Sequence variants of a minibinder against a Herbidospora STAS domain-containing protein

The binder covered the N-terminal strand and a neighbouring helix of its target, a STAS domain-containing protein from Herbidospora. Structures and binding outcomes alike came from computation, and none was measured experimentally.

Target sequence: MQLAVDITDIGQDTVIMSLVGELDMFTQPVVEATLIGLHARNVTRVVVAAAGLTFSDLGGLLTLCRADEELRGRGGGLTLAAPARQVLRVNGLLADEGLRVCRSVSEALGVRHARRSHRTHRA

Starting binder sequence (88 residues): MVEEIAKEVERELEKLKERTDKEVKELGIDAELEPSIEVTPKGMIIVFVPLGNRLIVRYIQGSESSEGVKELIDDIAKKLEEVIKELQ

Predicted structure:
Amino acid sequence: MQLAVDITDIGQDTVIMSLVGELDMFTQPVVEATLIGLHARNVTRVVVAAAGLTFSDLGGLLTLCRADEELRGRGGGLTLAAPARQVLRVNGLLADEGLRVCRSVSEALGVRHARRSHRTHRA
Amino acid sequence: MVEEIAKEVERELEKLKERTDKEVKELGIDAELEPSIEVTPKGMIIVFVPLGNRLIVRYIQGSESSEGVKELIDDIAKKLEEVIKELQ
Repeated sequence: MQLAVDITDIGQDTVIMSLVGELDMFTQPVVEATLIGLHARNVTRVVVAAAGLTFSDLGGLLTLCRADEELRGRGGGLTLAAPARQVLRVNGLLADEGLRVCRSVSEALGVRHARRSHRTHRA
Repeated sequence: MVEEIAKEVERELEKLKERTDKEVKELGIDAELEPSIEVTPKGMIIVFVPLGNRLIVRYIQGSESSEGVKELIDDIAKKLEEVIKELQ
């Protein structure tokens, strides 16, 4: 198996999506199907736990970027947490259209709380 | 061929559900396994296994053998044991 996806629901609108392995043209459909399911659950924020994601091609990153754009339209977004160097490099090819990157899942979860400090209460 | 493997995956998931539901009940965990699959146009079988606040997503190609199905189910079962420990 080249890609494992695990979802942890941490709130009404927020999930952590753990990606372990390789994201390429053969595994992209697994991520796409997962994201469709999250949309049906009214998820608006996705933190991709990417510490175990050893490879992504450009199509894989673009799949995540399309999800980010859709989530932003709903008031949220998608952030990469702790991506490996290879994934950072591919994301960098997208320049200002690439995904927001954080050093950790904890940092990624805090990004929106800094802009809404009086509402930092989390489940 | 894809239909045959998909049916085998569904049968194995039902067995996994029976074992898992019994285990979580014995442990006093208020949860139930509700596995499902999606078959893509290119014949990939994507498996969704929710339990509590967790969702396991795995896949197998429809061209796989019964041994591949066994490996898929074993991987899911191993992850489920981790999830069950966290729900305790």

The binder's third strand paired with the target strand, with backbone hydrogen bonds joining binder Val57, Leu55 and the adjacent loop residue Asn53 to target Val5, Ile7 and Asp9, respectively. Met44, Ile46 and Phe48, on the binder's second strand, lay against the target helix. Each variant was built on and compared with the best design up to that point, termed the template.

Predicted affinity for the M1S/Y59M variant went up, and it became the template. On the binder's third strand, Tyr59 had touched target Met1, Leu3, Thr27 and Val30 and hydrogen-bonded to the Gln2 backbone, whereas Met59 kept only Thr27 and Val30. Binder Met44 moved from target Val30 to Pro29, and binder position 1 made no stable contact as either residue. The contacts did not explain the gain, and neither mutation could be credited alone.

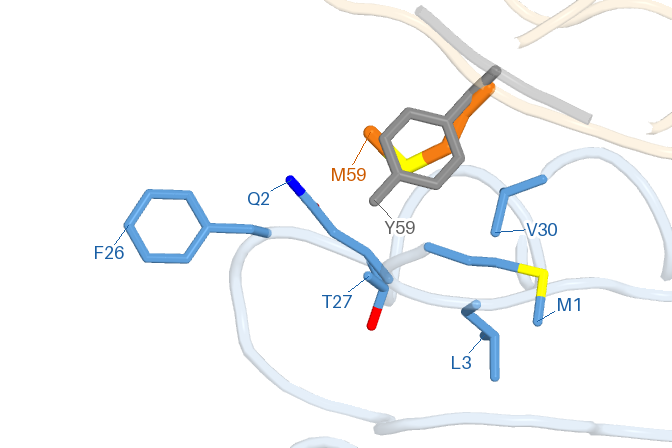
Y59M near target Met1, Leu3, Thr27 and Val30, with the old side chain gray, the new one orange and target residues blue. Throughout, dashed lines are the polar contacts of just the one model drawn; the text counts only contacts that most of the models share.

For M44Y/F48L, modelled binding to the target was lower. Binder Tyr44 rested on target Pro29 as methionine had, but Leu48 lost the contact that Phe48 made with target Ala33, and binder Met59 traded target Thr27 for Pro29. Leucine may have been too short to reach the helix.

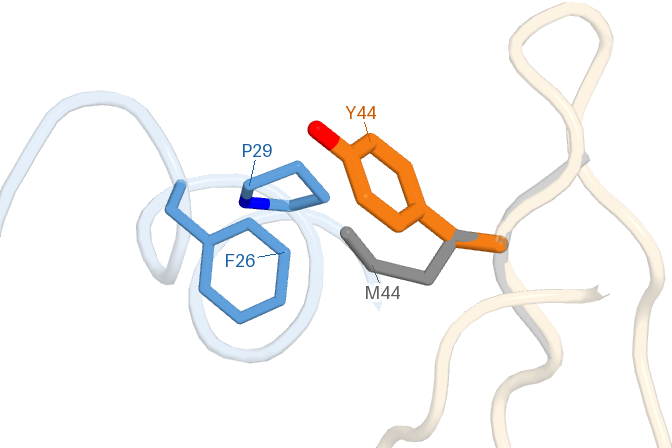
M44Y beside target Phe26 and Pro29.

Predicted engagement of the target by the E38K/R58K variant waned sharply. Binder Arg58 had lain against target Ala4, hydrogen-bonded to the Val5 backbone and formed a salt bridge with Asp6, while Lys58 only grazed Ala4. Binder Arg54 now paired with that aspartate, and Lys79, on the binder's second helix, lost contact with it. Position 38, on the binder's first strand, brushed target Ala33 either way. Lysine probably could not reproduce the several interactions of arginine's broad guanidinium group.

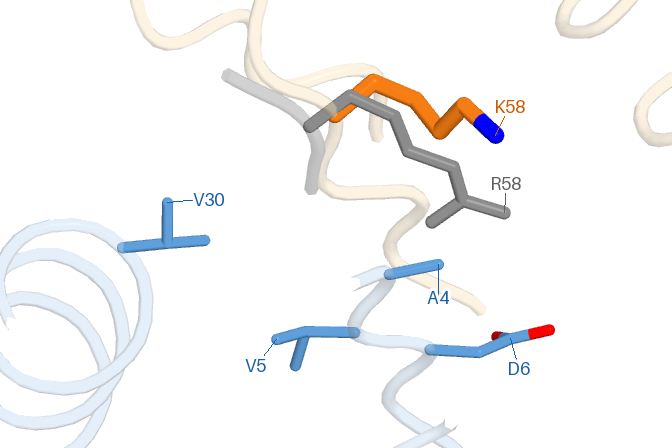
R58K with target Ala4, Val5 and Asp6.

For computed binding, N53A was strongly detrimental. Binder Ala53 kept the backbone pairing with target Asp9 but lacked the side-chain hydrogen bond that asparagine made to the Asp9 backbone. This single mutation suggested that the amide secured one end of the paired strands.

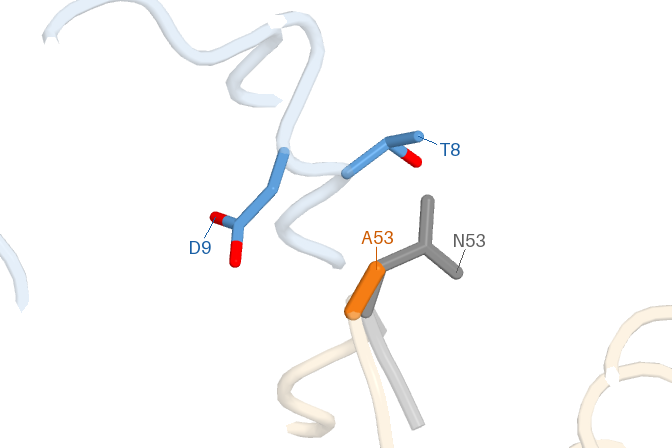
N53A beside target Thr8 and Asp9.

E38R/R58K was a large predicted loss for binding. Binder Arg38 only skimmed target Ala33 and Ile36, and Lys58 again gave up the bonds to target Val5 and Asp6. A new salt bridge from binder Arg54 to Asp6 did not compensate. The repeated pattern implicated R58K, although that mutation was not isolated.

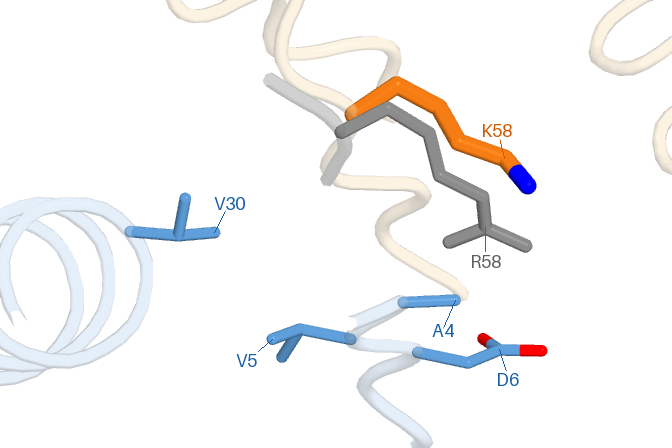
R58K near target Ala4, Val5, Asp6 and Val30.

Predicted affinity for the M59L variant stayed about the same, and the template was kept. Binder Leu59 held target Val30 and exchanged Thr27 for Pro29, which binder Ile46 also reached. One aliphatic side chain apparently served about as well as the other against this part of the helix.

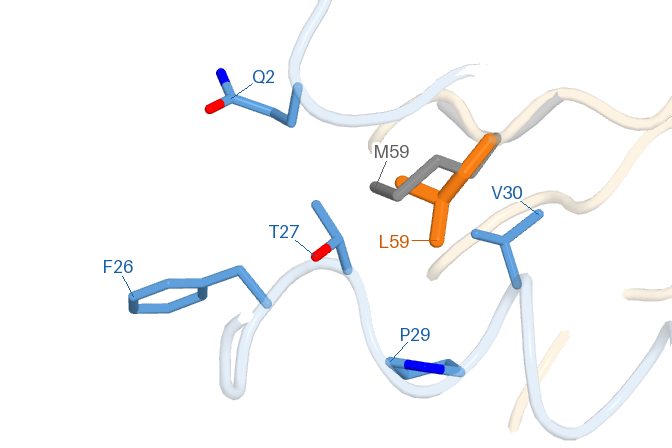
M59L with target Thr27, Pro29 and Val30.

For R58E/M59Q, expected binding was far lower. The variant could not be placed reliably on the target, so its contacts were unknown. Glutamate may have been repelled by target Asp6, the former partner of binder Arg58, while glutamine brought a polar amide to where methionine had covered target Val30.

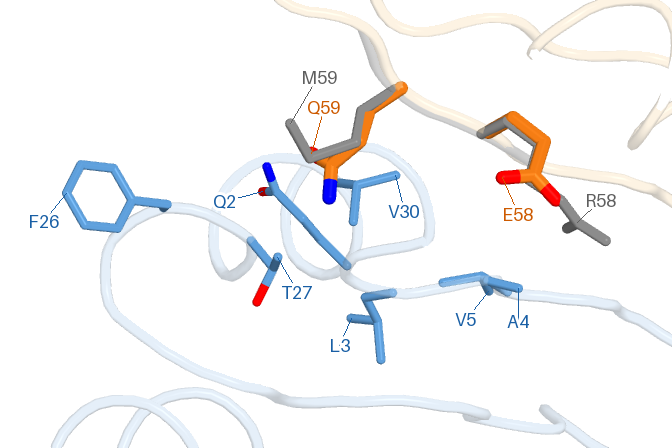
R58E/M59Q laid onto the earlier design's pose, near target Ala4, Val5, Thr27 and Val30.

Modelled engagement by the N53L/L55V variant fell steeply. Binder Val55 preserved both backbone pairing and packing with target Ile7. Binder Leu53 still paired with target Asp9 and now leaned against it, but could not supply the side-chain hydrogen bond. As with alanine, the missing amide was a likely cause, though valine may have contributed.

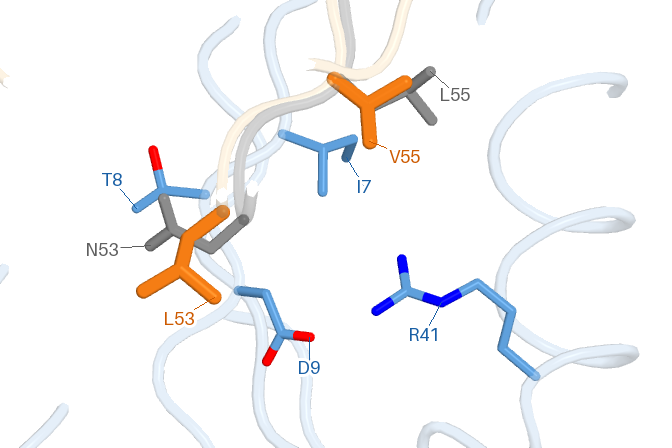
N53L/L55V with target Ile7, Thr8, Asp9 and Arg41.

For predicted binding, L55D/R58F was severely detrimental, and no dependable bound arrangement emerged. Phenylalanine could not offer the polar bonds that binder Arg58 had made to target Val5 and Asp6. Aspartate, short and a poor strand former, may also have been ill suited to replace the leucine beside target Ile7.

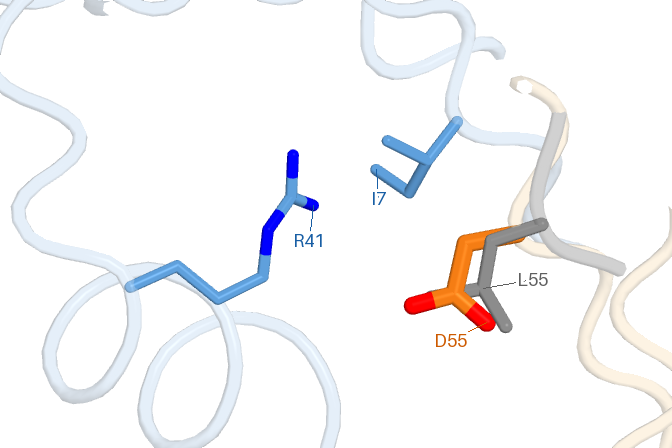
L55D near target Ile7 and Arg41.

E38Y was computed to be roughly binding-neutral and was not carried forward. Binder Glu38 had made only glancing contact with target Ala33, and tyrosine made none that lasted, consistent with a position at the margin of the interface.

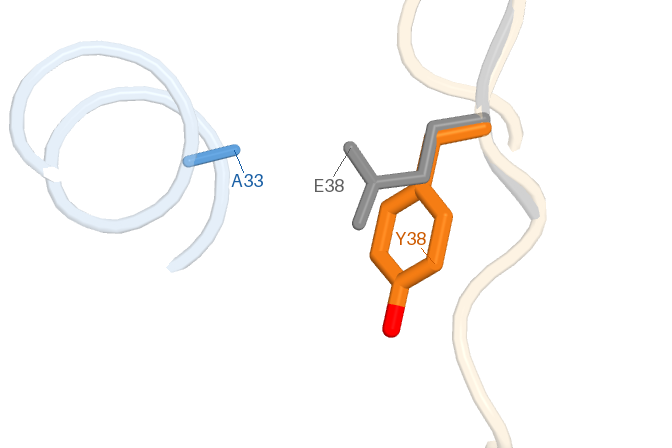
E38Y near target Ala33.

Predicted affinity for the R54Y/L55M variant was essentially unchanged, leaving the template in place. Binder Tyr54 lost arginine's hydrogen bond to target Thr8 but still lay against it, and binder Met55 kept both of leucine's interactions with target Ile7. The Thr8 hydrogen bond thus appeared dispensable, unless the two mutations offset each other.

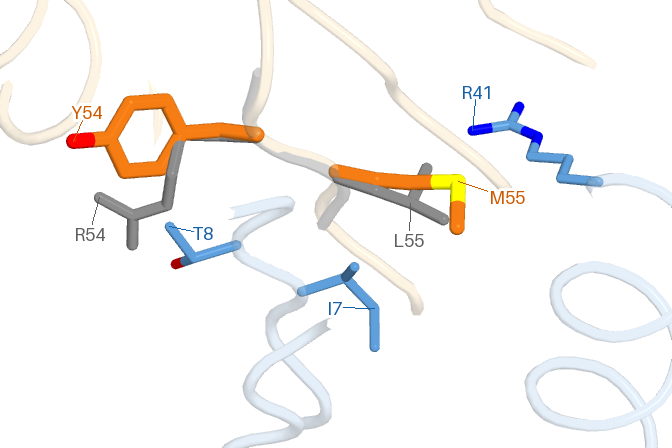
R54Y/L55M with target Ile7, Thr8 and Arg41.

For L55E/D74E, modelled binding was higher, and this variant became the template. Binder Glu55 retained the backbone bond and packing with target Ile7 and added a salt bridge to Arg41 on the target helix. Glutamate's methylene groups could plausibly cover the isoleucine while its carboxylate reached the arginine. Position 74, on the binder's second helix, had no stable target contact before or after, so the salt bridge was the likelier explanation, but the mutations were not separated.

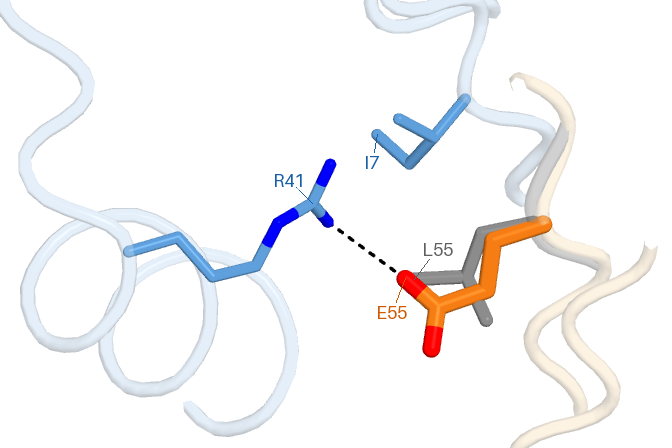
L55E beside target Ile7 and Arg41.

Predicted engagement by the M59Y variant intensified, and the restored tyrosine was carried into the template. Binder Met59 had by now touched only target Val30, whereas the larger ring spanned Leu3, Thr27 and Val30. Binder Met44 regained target Val30, and binder Ile46 left target Ala33. Since tyrosine had been removed in the favorable M1S/Y59M variant, either its value depended on the surrounding sequence or that earlier gain came from M1S.

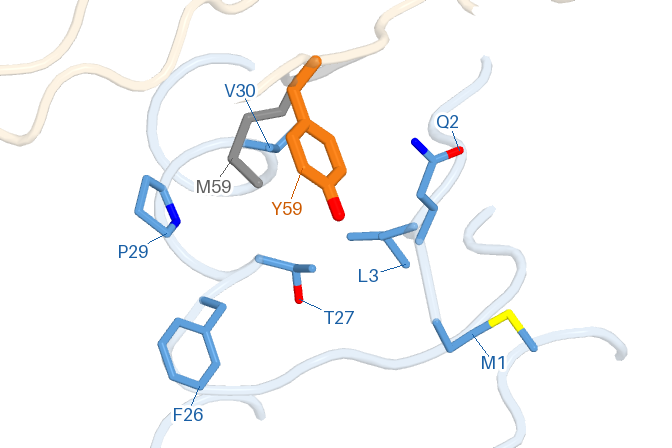
M59Y with target Leu3, Thr27 and Val30.

For computed binding, E55Q/R58E was highly detrimental. Neutral Gln55 on the binder stayed paired with target Ile7 but lost the salt bridge to Arg41. Binder Glu58 abandoned target Ala4, Val5 and Asp6 and merely brushed Met1, while binder Tyr59 and Lys79 also lost packing contacts. Removing two complementary charge pairs at once probably accounted for much of the drop.

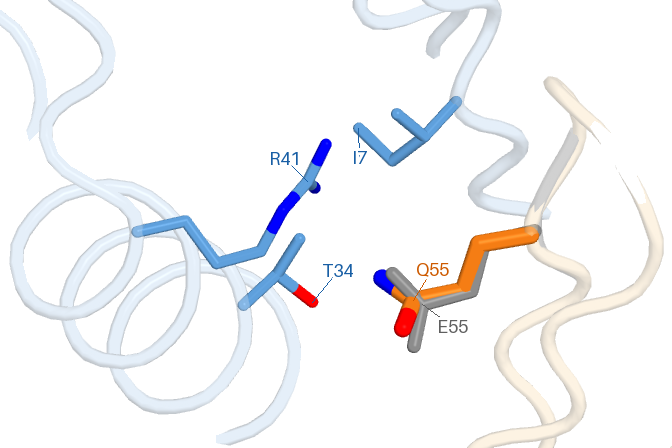
E55Q near target Ile7, Thr34 and Arg41.

N53G was a major loss for predicted binding. Binder Gly53 kept only the backbone bond to target Asp9. The binder shifted, separating its Glu55 from target Arg41, its Met44 from Val30 and its Tyr59 from Leu3. Like alanine and leucine, glycine lacked the amide, and it may also have loosened the loop.

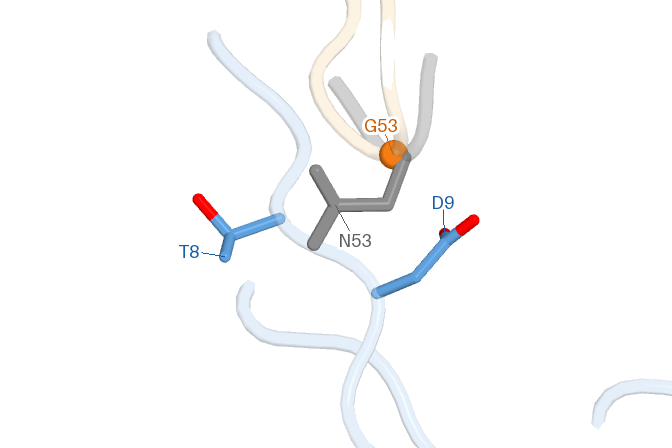
N53G beside target Thr8 and Asp9.

Predicted affinity for the I46Y variant went down markedly. Binder Tyr46 touched target Pro29, Val30 and Ala33, where isoleucine had touched only Val30, but binder Met44 and Phe48 lost their holds on Val30 and Ala33. The bulky ring seemed to gain its contacts by crowding out its neighbours.

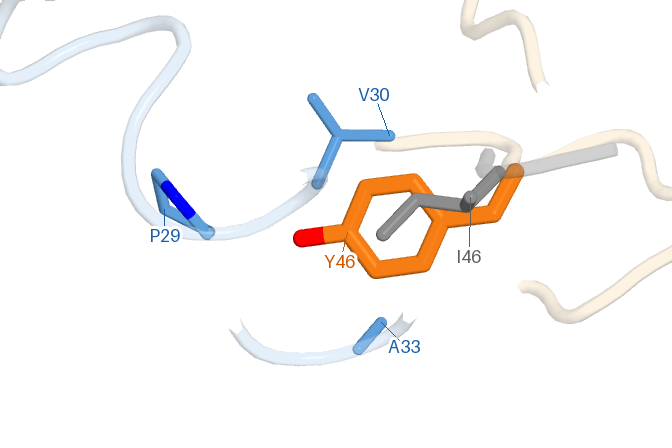
I46Y with target Pro29, Val30 and Ala33.

For E38F/Y59L, expected binding was much lower. Binder Phe38 found no lasting contact, Leu59 kept target Val30 but lost Leu3 and Thr27, and binder Met44 slid from target Val30 to Pro29. Because an aromatic residue had been tolerated at position 38, removal of Tyr59 was the more probable cause.

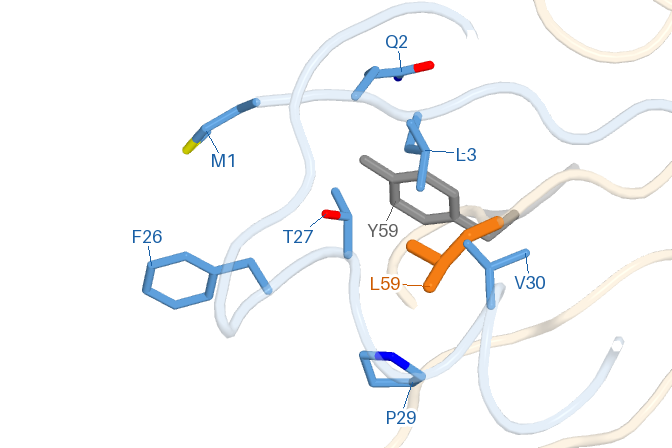
Y59L near target Leu3, Thr27 and Val30.

The best design overall was the template produced by M59Y. It differed from the start by M1S/L55E/D74E, had a confidently modelled interface and was predicted to bind far better.

Final binder sequence: SVEEIAKEVERELEKLKERTDKEVKELGIDAELEPSIEVTPKGMIIVFVPLGNREIVRYIQGSESSEGVKELIEDIAKKLEEVIKELQ

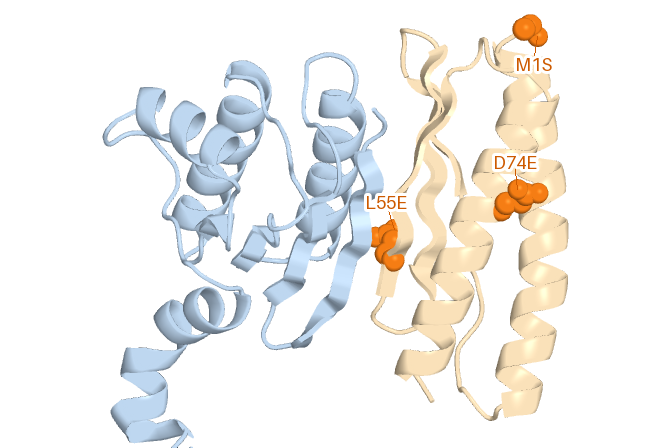
The final complex, with the target pale blue, the binder pale orange and side chains that differ from the start as orange spheres.

The predictions favored a binder that paired its backbone with target Val5, Ile7 and Asp9 through positions 57, 55 and 53. Along that stretch, they favored asparagine at 53 for an additional hydrogen bond to target Asp9, glutamate at 55 to reach target Arg41, and arginine at 58 to engage target Val5 and Asp6 together. The target helix was best covered by hydrophobic binder residues Met44, Ile46 and Phe48, with Tyr59 bridging helix and strand in the final sequence, while binder positions 38 and 54 appeared more permissive. The predictions disfavored removing the amide at 53 or placing a bulky ring at 46, along with every variant that replaced Arg58, even with lysine.